# Nanobody design against a Sulfolobaceae inositol monophosphatase

The nanobody covered one face of a helix near the C-terminus of inositol monophosphatase from Sulfolobaceae, along with neighbouring loops. This surface offered exposed leucines and asparagines, bordered by charged side chains. All structures and effects on binding described here were computed, not measured.

Target sequence: MREVLVKITKEIISFLYEEKDKQGIDKIIGKHGNDVTRVIDKKSEELIFDRLNHSGYKFMFVSEEAGVVNKENYEYIAIIDPLDGSTNYLNGIPWSSVSIAVYRRGEKDILSSFTGVVGNIFTKKIYSYDENFSYIDEEKISTPHPPDRLLILAYFSRSRLLSVKNFLDSLNADYKIRSLGSASLDMILVCTGKASIYFDVRGKLRNVDVAASSNFCKRLGIIPRNSRLEEIRVGIEKVEQIQEIILSSDQNLLNLIALSLQKA

Starting nanobody: QVQLQESGGGLVQAGGSLRLSCAASGSISHIVLMGWYRQAPGKQRELLASIIRAGDTLYADSVKDRFTISRDNAKNTVYLQINSLKPEDTAVYYCNSLTIPRSGRPSTYWGQGTQVTVSS

Structure prediction before any mutation:
Amino acid sequence: MREVLVKITKEIISFLYEEKDKQGIDKIIGKHGNDVTRVIDKKSEELIFDRLNHSGYKFMFVSEEAGVVNKENYEYIAIIDPLDGSTNYLNGIPWSSVSIAVYRRGEKDILSSFTGVVGNIFTKKIYSYDENFSYIDEEKISTPHPPDRLLILAYFSRSRLLSVKNFLDSLNADYKIRSLGSASLDMILVCTGKASIYFDVRGKLRNVDVAASSNFCKRLGIIPRNSRLEEIRVGIEKVEQIQEIILSSDQNLLNLIALSLQKA
Amino acid sequence: QVQLQESGGGLVQAGGSLRLSCAASGSISHIVLMGWYRQAPGKQRELLASIIRAGDTLYADSVKDRFTISRDNAKNTVYLQINSLKPEDTAVYYCNSLTIPRSGRPSTYWGQGTQVTVSS
């Protein structure tokens, strides 16, 4: 199945790369909570559904725009983010992706995916996993070395400013901080040894945003956690919210951010 | 480089208490966080408590009411007070430190561990 997902994702990201400068793709055609659905989001999603429906496998889809599709006759669940970082994509910031995570019928938890893929629309890199391994462009990878400099990927609202300030103050060292705009690609930077820590404490992430990247990281021994240092637990049978994620290969960086988030 | 030396382990009866010490030496000015872990036979190492330079603490839920982490800045030493000990607390207790140089990679240093054995 992994090879089928990789082939489909290569096609989808090529389509999205060629569509990025076309007129009308940003037209708003619906809403989901605080987010809008645009023409390009729907086009990407429909193309993904079409290719998966013609793959020879029977899927229930859980997808950001359409919600739950094909509830009654399926063997697999596909959790789909058809365009992660859509603001980046539409504004020419080259940090946006497509992700697909696949689960067997009867699985309950976000971390139980057996195969999946994240495609970077702009670099064309394909990140995928099977039961045991993670791959970059079909090359098996191992647990990375941490980066040589302290690079922090951070997302927080004003209600968390003091907690984040306390975390940064406690470092007592030089650091770089970024909010790049794609949760899946940010998590991949951590899990491939390019960033030190990722955290999002806005309460705005959903299972579709992080399902594939979380399971990619899991094969590398890097597990997304909440501020209590517990592995994230999120369902897979509908679009669900995630309150907070912290992610690092360094247990002590996890301890430090958890301490800061729990303070006051 | 940071060197960590644990002490204060030993044999204790159930319901007893111990105070573990971790003395830090070497390049201690870059220590950001110190913590205590334990590893029982056949189990994974688990976090018990952490403390930052400013004194704020983090505890694992399993030990929050029985264990207390503290520090003595003058001695560059971190303590773990472990109370109401149970046989299931039997483990090797490890201290570690997170060091972040002004420019460079965060590094973790471990002590050698100290054995705590709780008799029933």
């Amino acid at each position: 199945m992994r090879e089928v997902l990789v082939k489909i994702t290569k096609e989808i990201i090529s389509f999205l790369y060629e569509e990025k400068d076309k007129q009308g793709i940003d037209k708003i055609i619906g809403k989901h909570g605080n987010d809008v659905t645009r023409v390009i989001d729907k086009k990407s999603e429909e193309l993904i559904f079409d290719r998966l429906n013609h793959s020879g496998y029977k899927f229930m889809f859980v997808s950001e725009e359409a919600g739950v599709v094909n509830k009654e006759n399926y063997e697999y669940i596909a959790i789909i983010d058809p365009l992660d970082g859509s603001t980046n994509y539409l504004n020419g910031i080259p940090w946006s992706s497509v992700s697909i995570a696949v689960y067997r019928r009867g699985e309950k938890d976000i971390l139980s995916s057996f195969t999946g893929v994240v495609g970077n629309i702009f670099t064309k890199k394909i990140y995928s996993y099977d039961e045991n391994f993670s791959y970059i462009d079909e090359e098996k990878i191992s647990t990375p070395h941490p980066p040589d400099r302290l690079l922090i990927l951070a997302y927080f609202s004003r209600s968390r400013l003091l907690s984040v300030k306390n975390f940064l103050d406690s470092l007592n060292a030089d650091y770089k901080i970024r909010s790049l705009g794609s949760a899946s690609l940010d998590m991949i930077l951590v899990c491939t040894g390019k960033a030190s820590i990722y955290f999002d404490v806005r309460g705005k992430l959903r299972n579709v945003d992080v399902a594939a990247s979380s399971n990619f990281c899991k094969r590398l021994g890097i597990i997304p956690r909440n501020s209590r240092l517990e592995e994230i637990r999120v369902g897979i049978e509908k679009v669900e919210q995630i309150q907070e994620i912290i992610l690092s290969s360094d247990q002590n960086l996890l301890n430090l951010i958890a301490l800061s988030l729990q303070k006051a | 480089q940071v060197q960590l030396q644990e002490s204060g382990g030993g044999l204790v009866q159930a319901g007893g208490s111990l105070r573990l010490s971790c003395a830090a030496s070497g390049s201690i000015s870059h220590i950001v966080l110190m913590g205590w872990y334990r590893q029982a036979p056949g189990k994974q190492r688990e976090l018990l408590a952490s403390i930052i330079r400013a004194g704020d603490t983090l505890y694992a839920d399993s030990v929050k009411d029985r264990f207390t982490i503290s520090r003595d800045n003058a001695k560059n030493t971190v303590y773990l007070q472990i109370n109401s000990l149970k046989p299931e607390d039997t483990a090797v207790y490890y201290c570690n430190s997170l060091t972040i140089p002004r420019s460079g990679r965060p590094s973790t240093y471990w002590g050698q561990g100290t054995q705590v054995t709780v008799s029933s």

Numbering is sequential along each chain rather than by an antibody scheme, and every residue numbered above 120 belongs to the target. At the start, binder L33, I52, L58 and L98 lay along the target helix at N252, N255 and L259. CDR3 also reached target L150 and L171 and made backbone hydrogen bonds to D148 and D174. Each variant was built on the baseline, the best design up to that point, and compared with it.

1. From what the model said, L58I with T108K likely diminished binding greatly. In the baseline, CDR2 L58 rested against target N255 and L259, and CDR3 T108 hydrogen-bonded to target N252. The variant could not be placed reliably, so its contacts were unknown. Branching near the backbone at 58 or a long, charged chain at 108 could each have spoiled the fit.

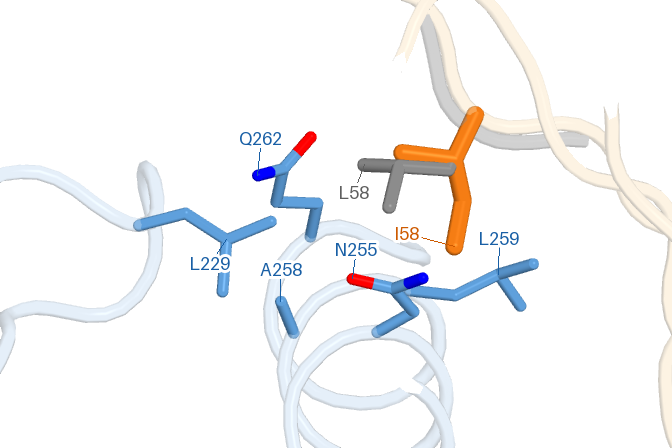
L58I is overlaid on the earlier pose near target N255 and L259, with the old side chain gray, the new one orange and target residues blue. These views use one predicted model apiece and draw its polar contacts as dashes; the text goes by what most predictions agree on, which may be fewer bonds.

2. Per the model, binding after R102E and T108S moved sharply downward from the baseline. In CDR3, R102 had bonded backbone to backbone with target D174, and T108 had bonded to target N252. No dependable pose emerged. Glutamate may have been repelled by D174, though its effect could not be separated from the loss of threonine's methyl group.

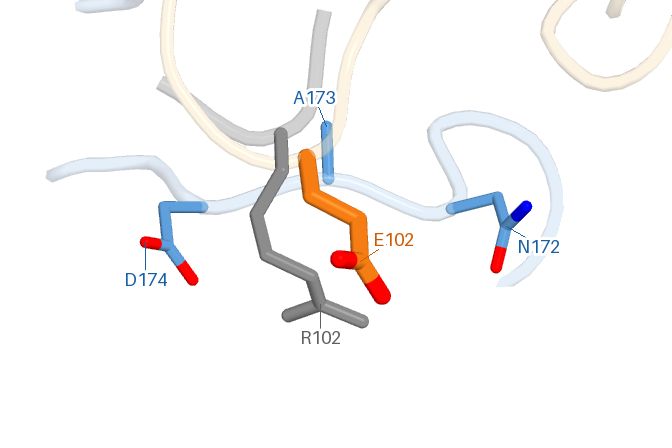
R102E is shown with target N172, A173 and D174.

3. Against the baseline, the V32M and S50L variant was predicted to bind far more weakly. CDR1 V32 had leaned on target L171, while CDR2 S50 only grazed target N255 and L259. Both replacements were larger and may have crowded the interface, but the variant's placement was too uncertain to tell.

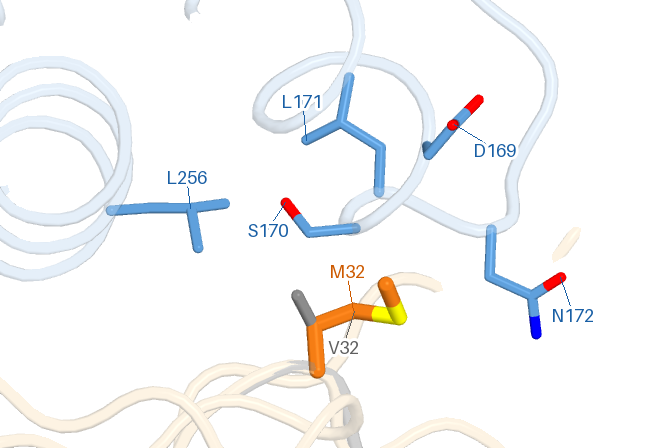
V32M is overlaid on the earlier pose near target S170, L171 and L256.

4. R53H with L98F made predicted binding stronger, and both were carried forward. CDR2 position 53 had no consistent target contact before or after. In CDR3, L98 had touched target N252, whereas F98 spread across D250, N252, L253 and L256. Binder L33 gained contact with target L256, L58 reached A258, and N96 hydrogen-bonded to N252, although the backbone bonds from R102 and R105 were lost. The broad aromatic ring probably filled space that leucine had left open, but it was not tested alone.

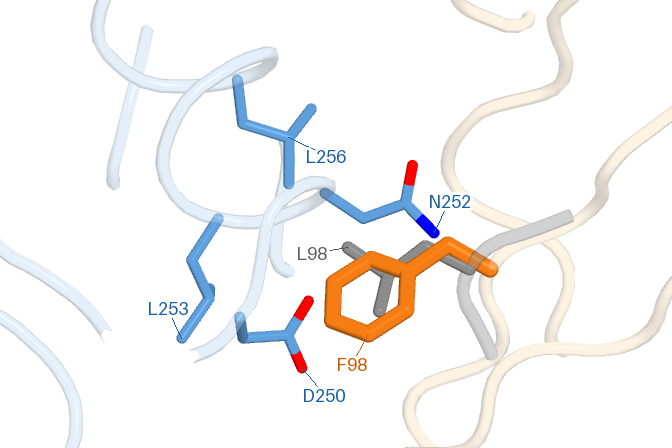
L98F is shown with target D250, N252, L253 and L256.

5. Swapping in R105Y and T108S left the nanobody a much weaker predicted binder. CDR3 R105 had formed a salt bridge with target D148; tyrosine lay against D148 and R149 but offered no positive charge. S108 kept the hydrogen bond to target N252. The lost charge pair was a plausible cause, although T108S had now appeared in two poor variants and may have contributed.

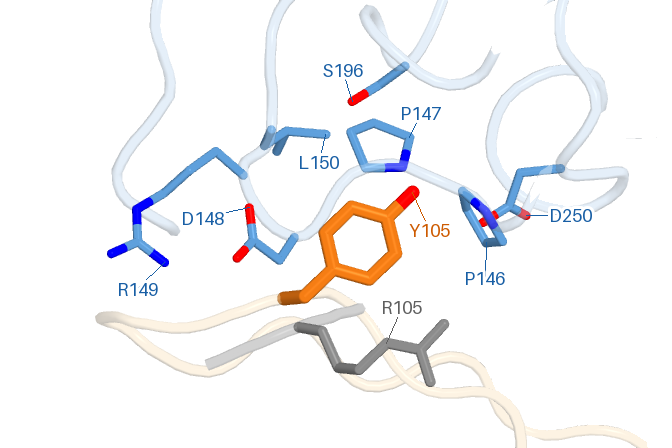
R105Y is shown with target D148, R149 and neighbouring residues.

6. With S103D and P106R adopted, the target was expected to be held more tightly, and both CDR3 mutations joined the baseline. S103 had no lasting contact, and D103 only brushed target R149. P106 had rested on target L150. R106 kept that contact, reached L253, hydrogen-bonded to the P147 backbone and formed a salt bridge with D250. Binder R102 also regained its backbone bond to D174. Arginine's hydrocarbon stem and charged tip appeared to suit this mixed patch, though the two mutations were not separated.

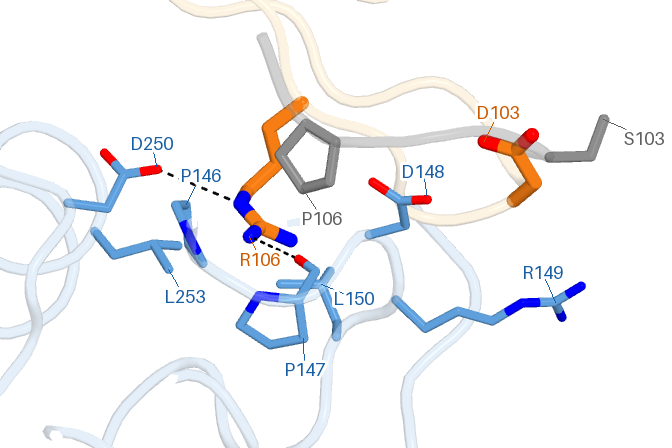
P106R and S103D are shown with target P147, R149, L150, D250 and L253.

7. From what the model said, T57K with L58K likely weakened binding severely. In CDR2, T57 had skimmed target L259, while K57 bonded through its backbone to Q262. K58 retained leucine's contacts with target A258 and L259 but exchanged N255 for Q262. Placing charge against that nonpolar patch may have been costly, as may losing threonine at 57.

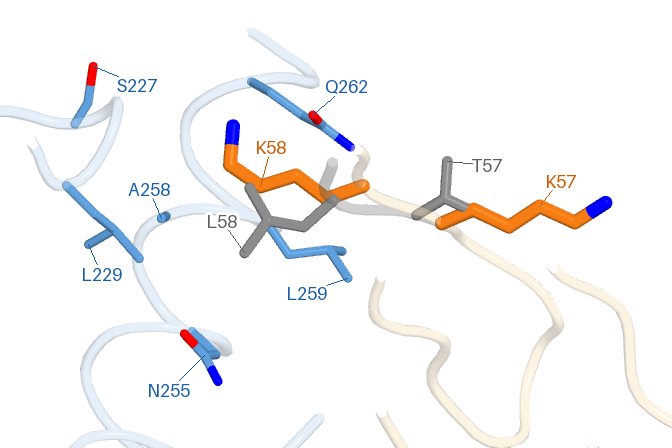
L58K and T57K are shown with target N255, A258, L259 and Q262.

8. Per the model, binding after R102K moved neither up nor down appreciably, so R102 stayed. Lysine preserved this CDR3 position's backbone bond to target D174 and added a salt bridge to it, without evident benefit. Either positive side chain seemed acceptable beside the aspartate.

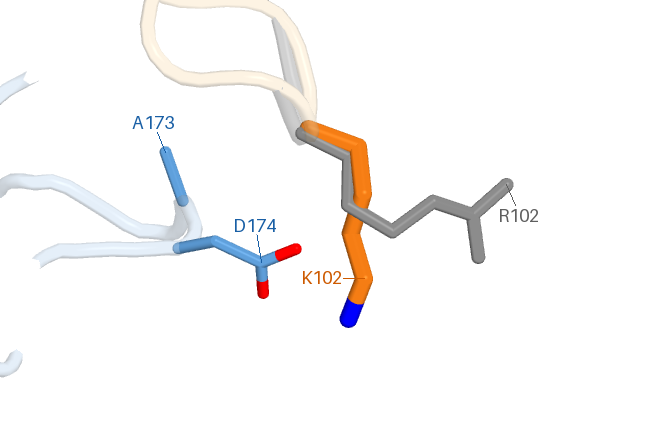
R102K is shown with target A173 and D174.

9. Compared with the baseline, the L33M variant was predicted to bind more weakly. CDR1 L33 had sat against target N252 and L256. Methionine kept both contacts and added N255, but binder N96 lost its hydrogen bond to N252. The longer, more flexible chain may have disturbed the arrangement around that asparagine.

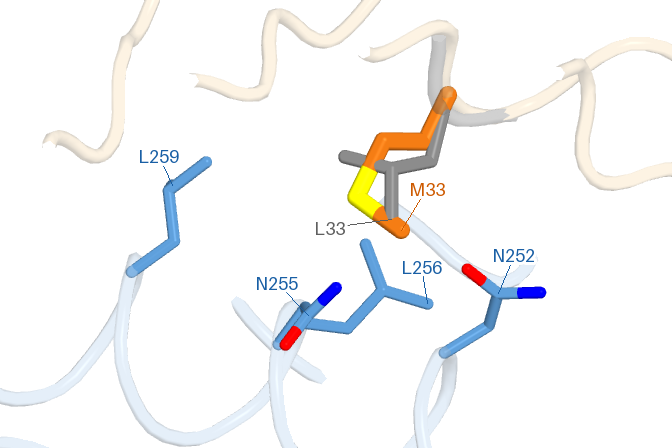
L33M is shown with target N252, N255, L256 and L259.

10. T57M with R105N made computed binding much weaker. M57, like threonine, made only glancing contact with target L259. R105 had both lain against target D148 and formed a salt bridge with it, whereas the short, neutral N105 scarcely reached it. A new hydrogen bond from binder S50 to target N255 did not compensate. The result again suggested a need for positive charge at 105, but T57M could also have been responsible.

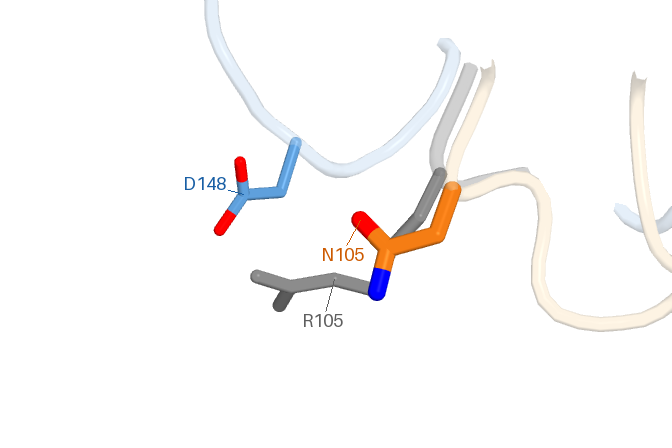
R105N is shown with target D148.

11. Swapping in T57L alone left a far weaker binder in the prediction. Position 57 still only grazed target L259, yet binder L33 lost contact with target N252, and L58 with A258. The residue's own contacts did not explain the drop. Threonine may have supported the shape of CDR2, which would also fit the lysine and methionine variants.

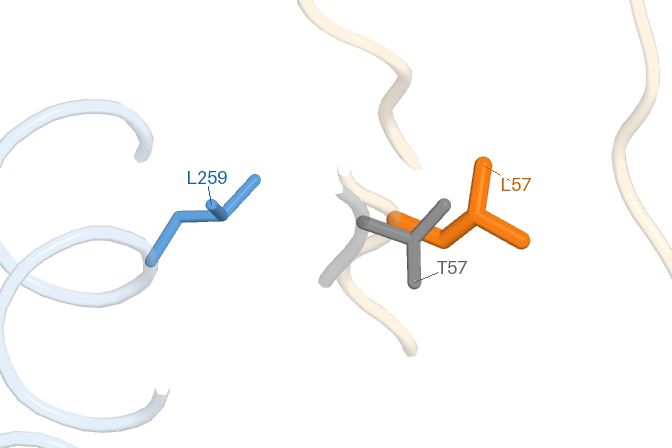
T57L is shown with target L259.

12. With L33P and R106E in place, the target was expected to be held far more weakly. L33 had covered target N252 and L256, and R106 had engaged target P147, L150, D250 and L253. The model found no trustworthy arrangement for the variant. Glutamate could have been repelled by D250, and proline could have distorted the CDR1 backbone.

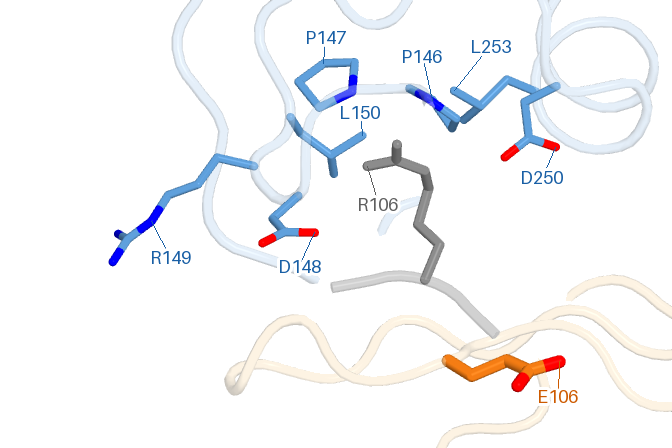
R106E is overlaid on the earlier pose near target P147, L150, D250 and L253.

13. Set against the baseline, the L33V and I52M variant was predicted to bind much more weakly. L33 had met target N252 and L256, and CDR2 I52 had met target L259; the new contacts could not be established. Valine may have been too short to reach the helix, or methionine too flexible to replace isoleucine.

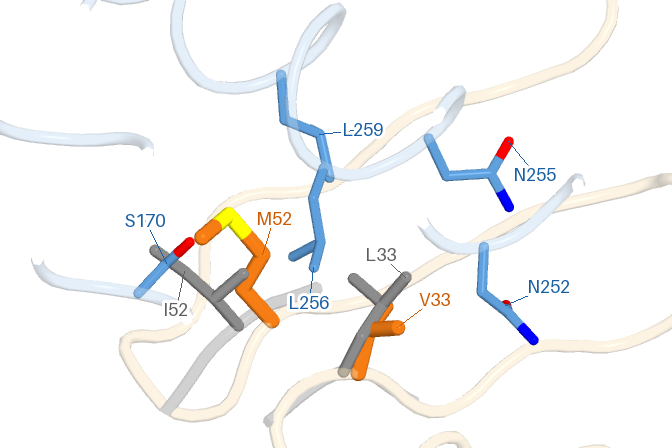
L33V and I52M are shown with target N252, L256 and L259.

14. From what the model said, P101T likely enhanced binding, and it was kept. Both residues at this CDR3 position made only faint contact with target A173, so contacts did not account for the gain. Removing proline's backbone constraint may have let the loop settle more comfortably.

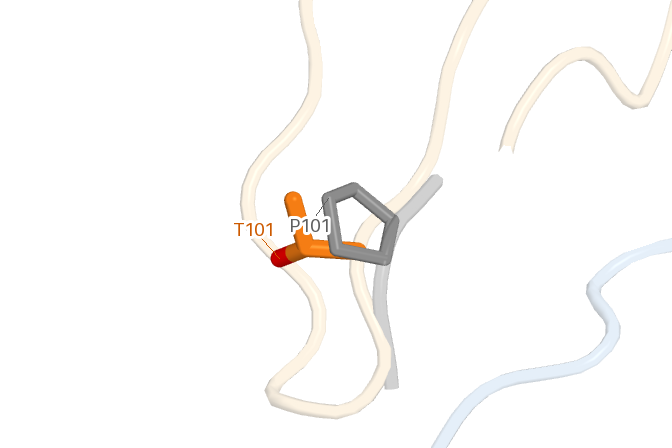
P101T is shown with no target residue near enough to be drawn.

The best design was variant 14, which carried R53H, L98F, P101T, S103D and P106R. Its interface was modelled with confidence, and its predicted binding was far better than that of the starting nanobody.

Final nanobody: QVQLQESGGGLVQAGGSLRLSCAASGSISHIVLMGWYRQAPGKQRELLASIIHAGDTLYADSVKDRFTISRDNAKNTVYLQINSLKPEDTAVYYCNSFTITRDGRRSTYWGQGTQVTVSS

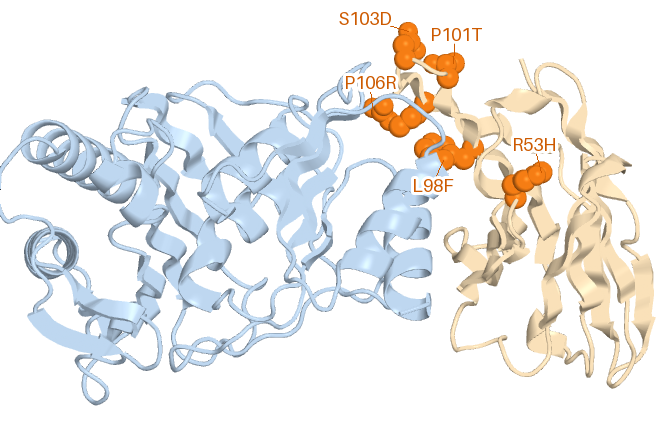
The final complex is shown with the target pale blue, the binder pale orange and the side chains that differ from the start as orange spheres.

The predictions favored a binder that covered the target helix with hydrophobic side chains: leucine at 33 and 58, isoleucine at 52 and phenylalanine at 98. Around these, binder N96 and T108 hydrogen-bonded to target N252, Y37 bonded to N255, and I100 covered L171 and A173. At the border, the favored designs matched charges, with binder R106 against target D250, arginine or lysine at 102 beside D174, and D56 against K263. They also retained R105, although its contact with D148 was not among those of the final interface. Threonine was preferred at 57 and 101 despite minimal contact. Single mutations argued against methionine at 33 and leucine at 57. Paired mutations argued, less specifically, against acidic residues at 102 or 106, neutral residues at 105, lysine at 58 and replacing T108.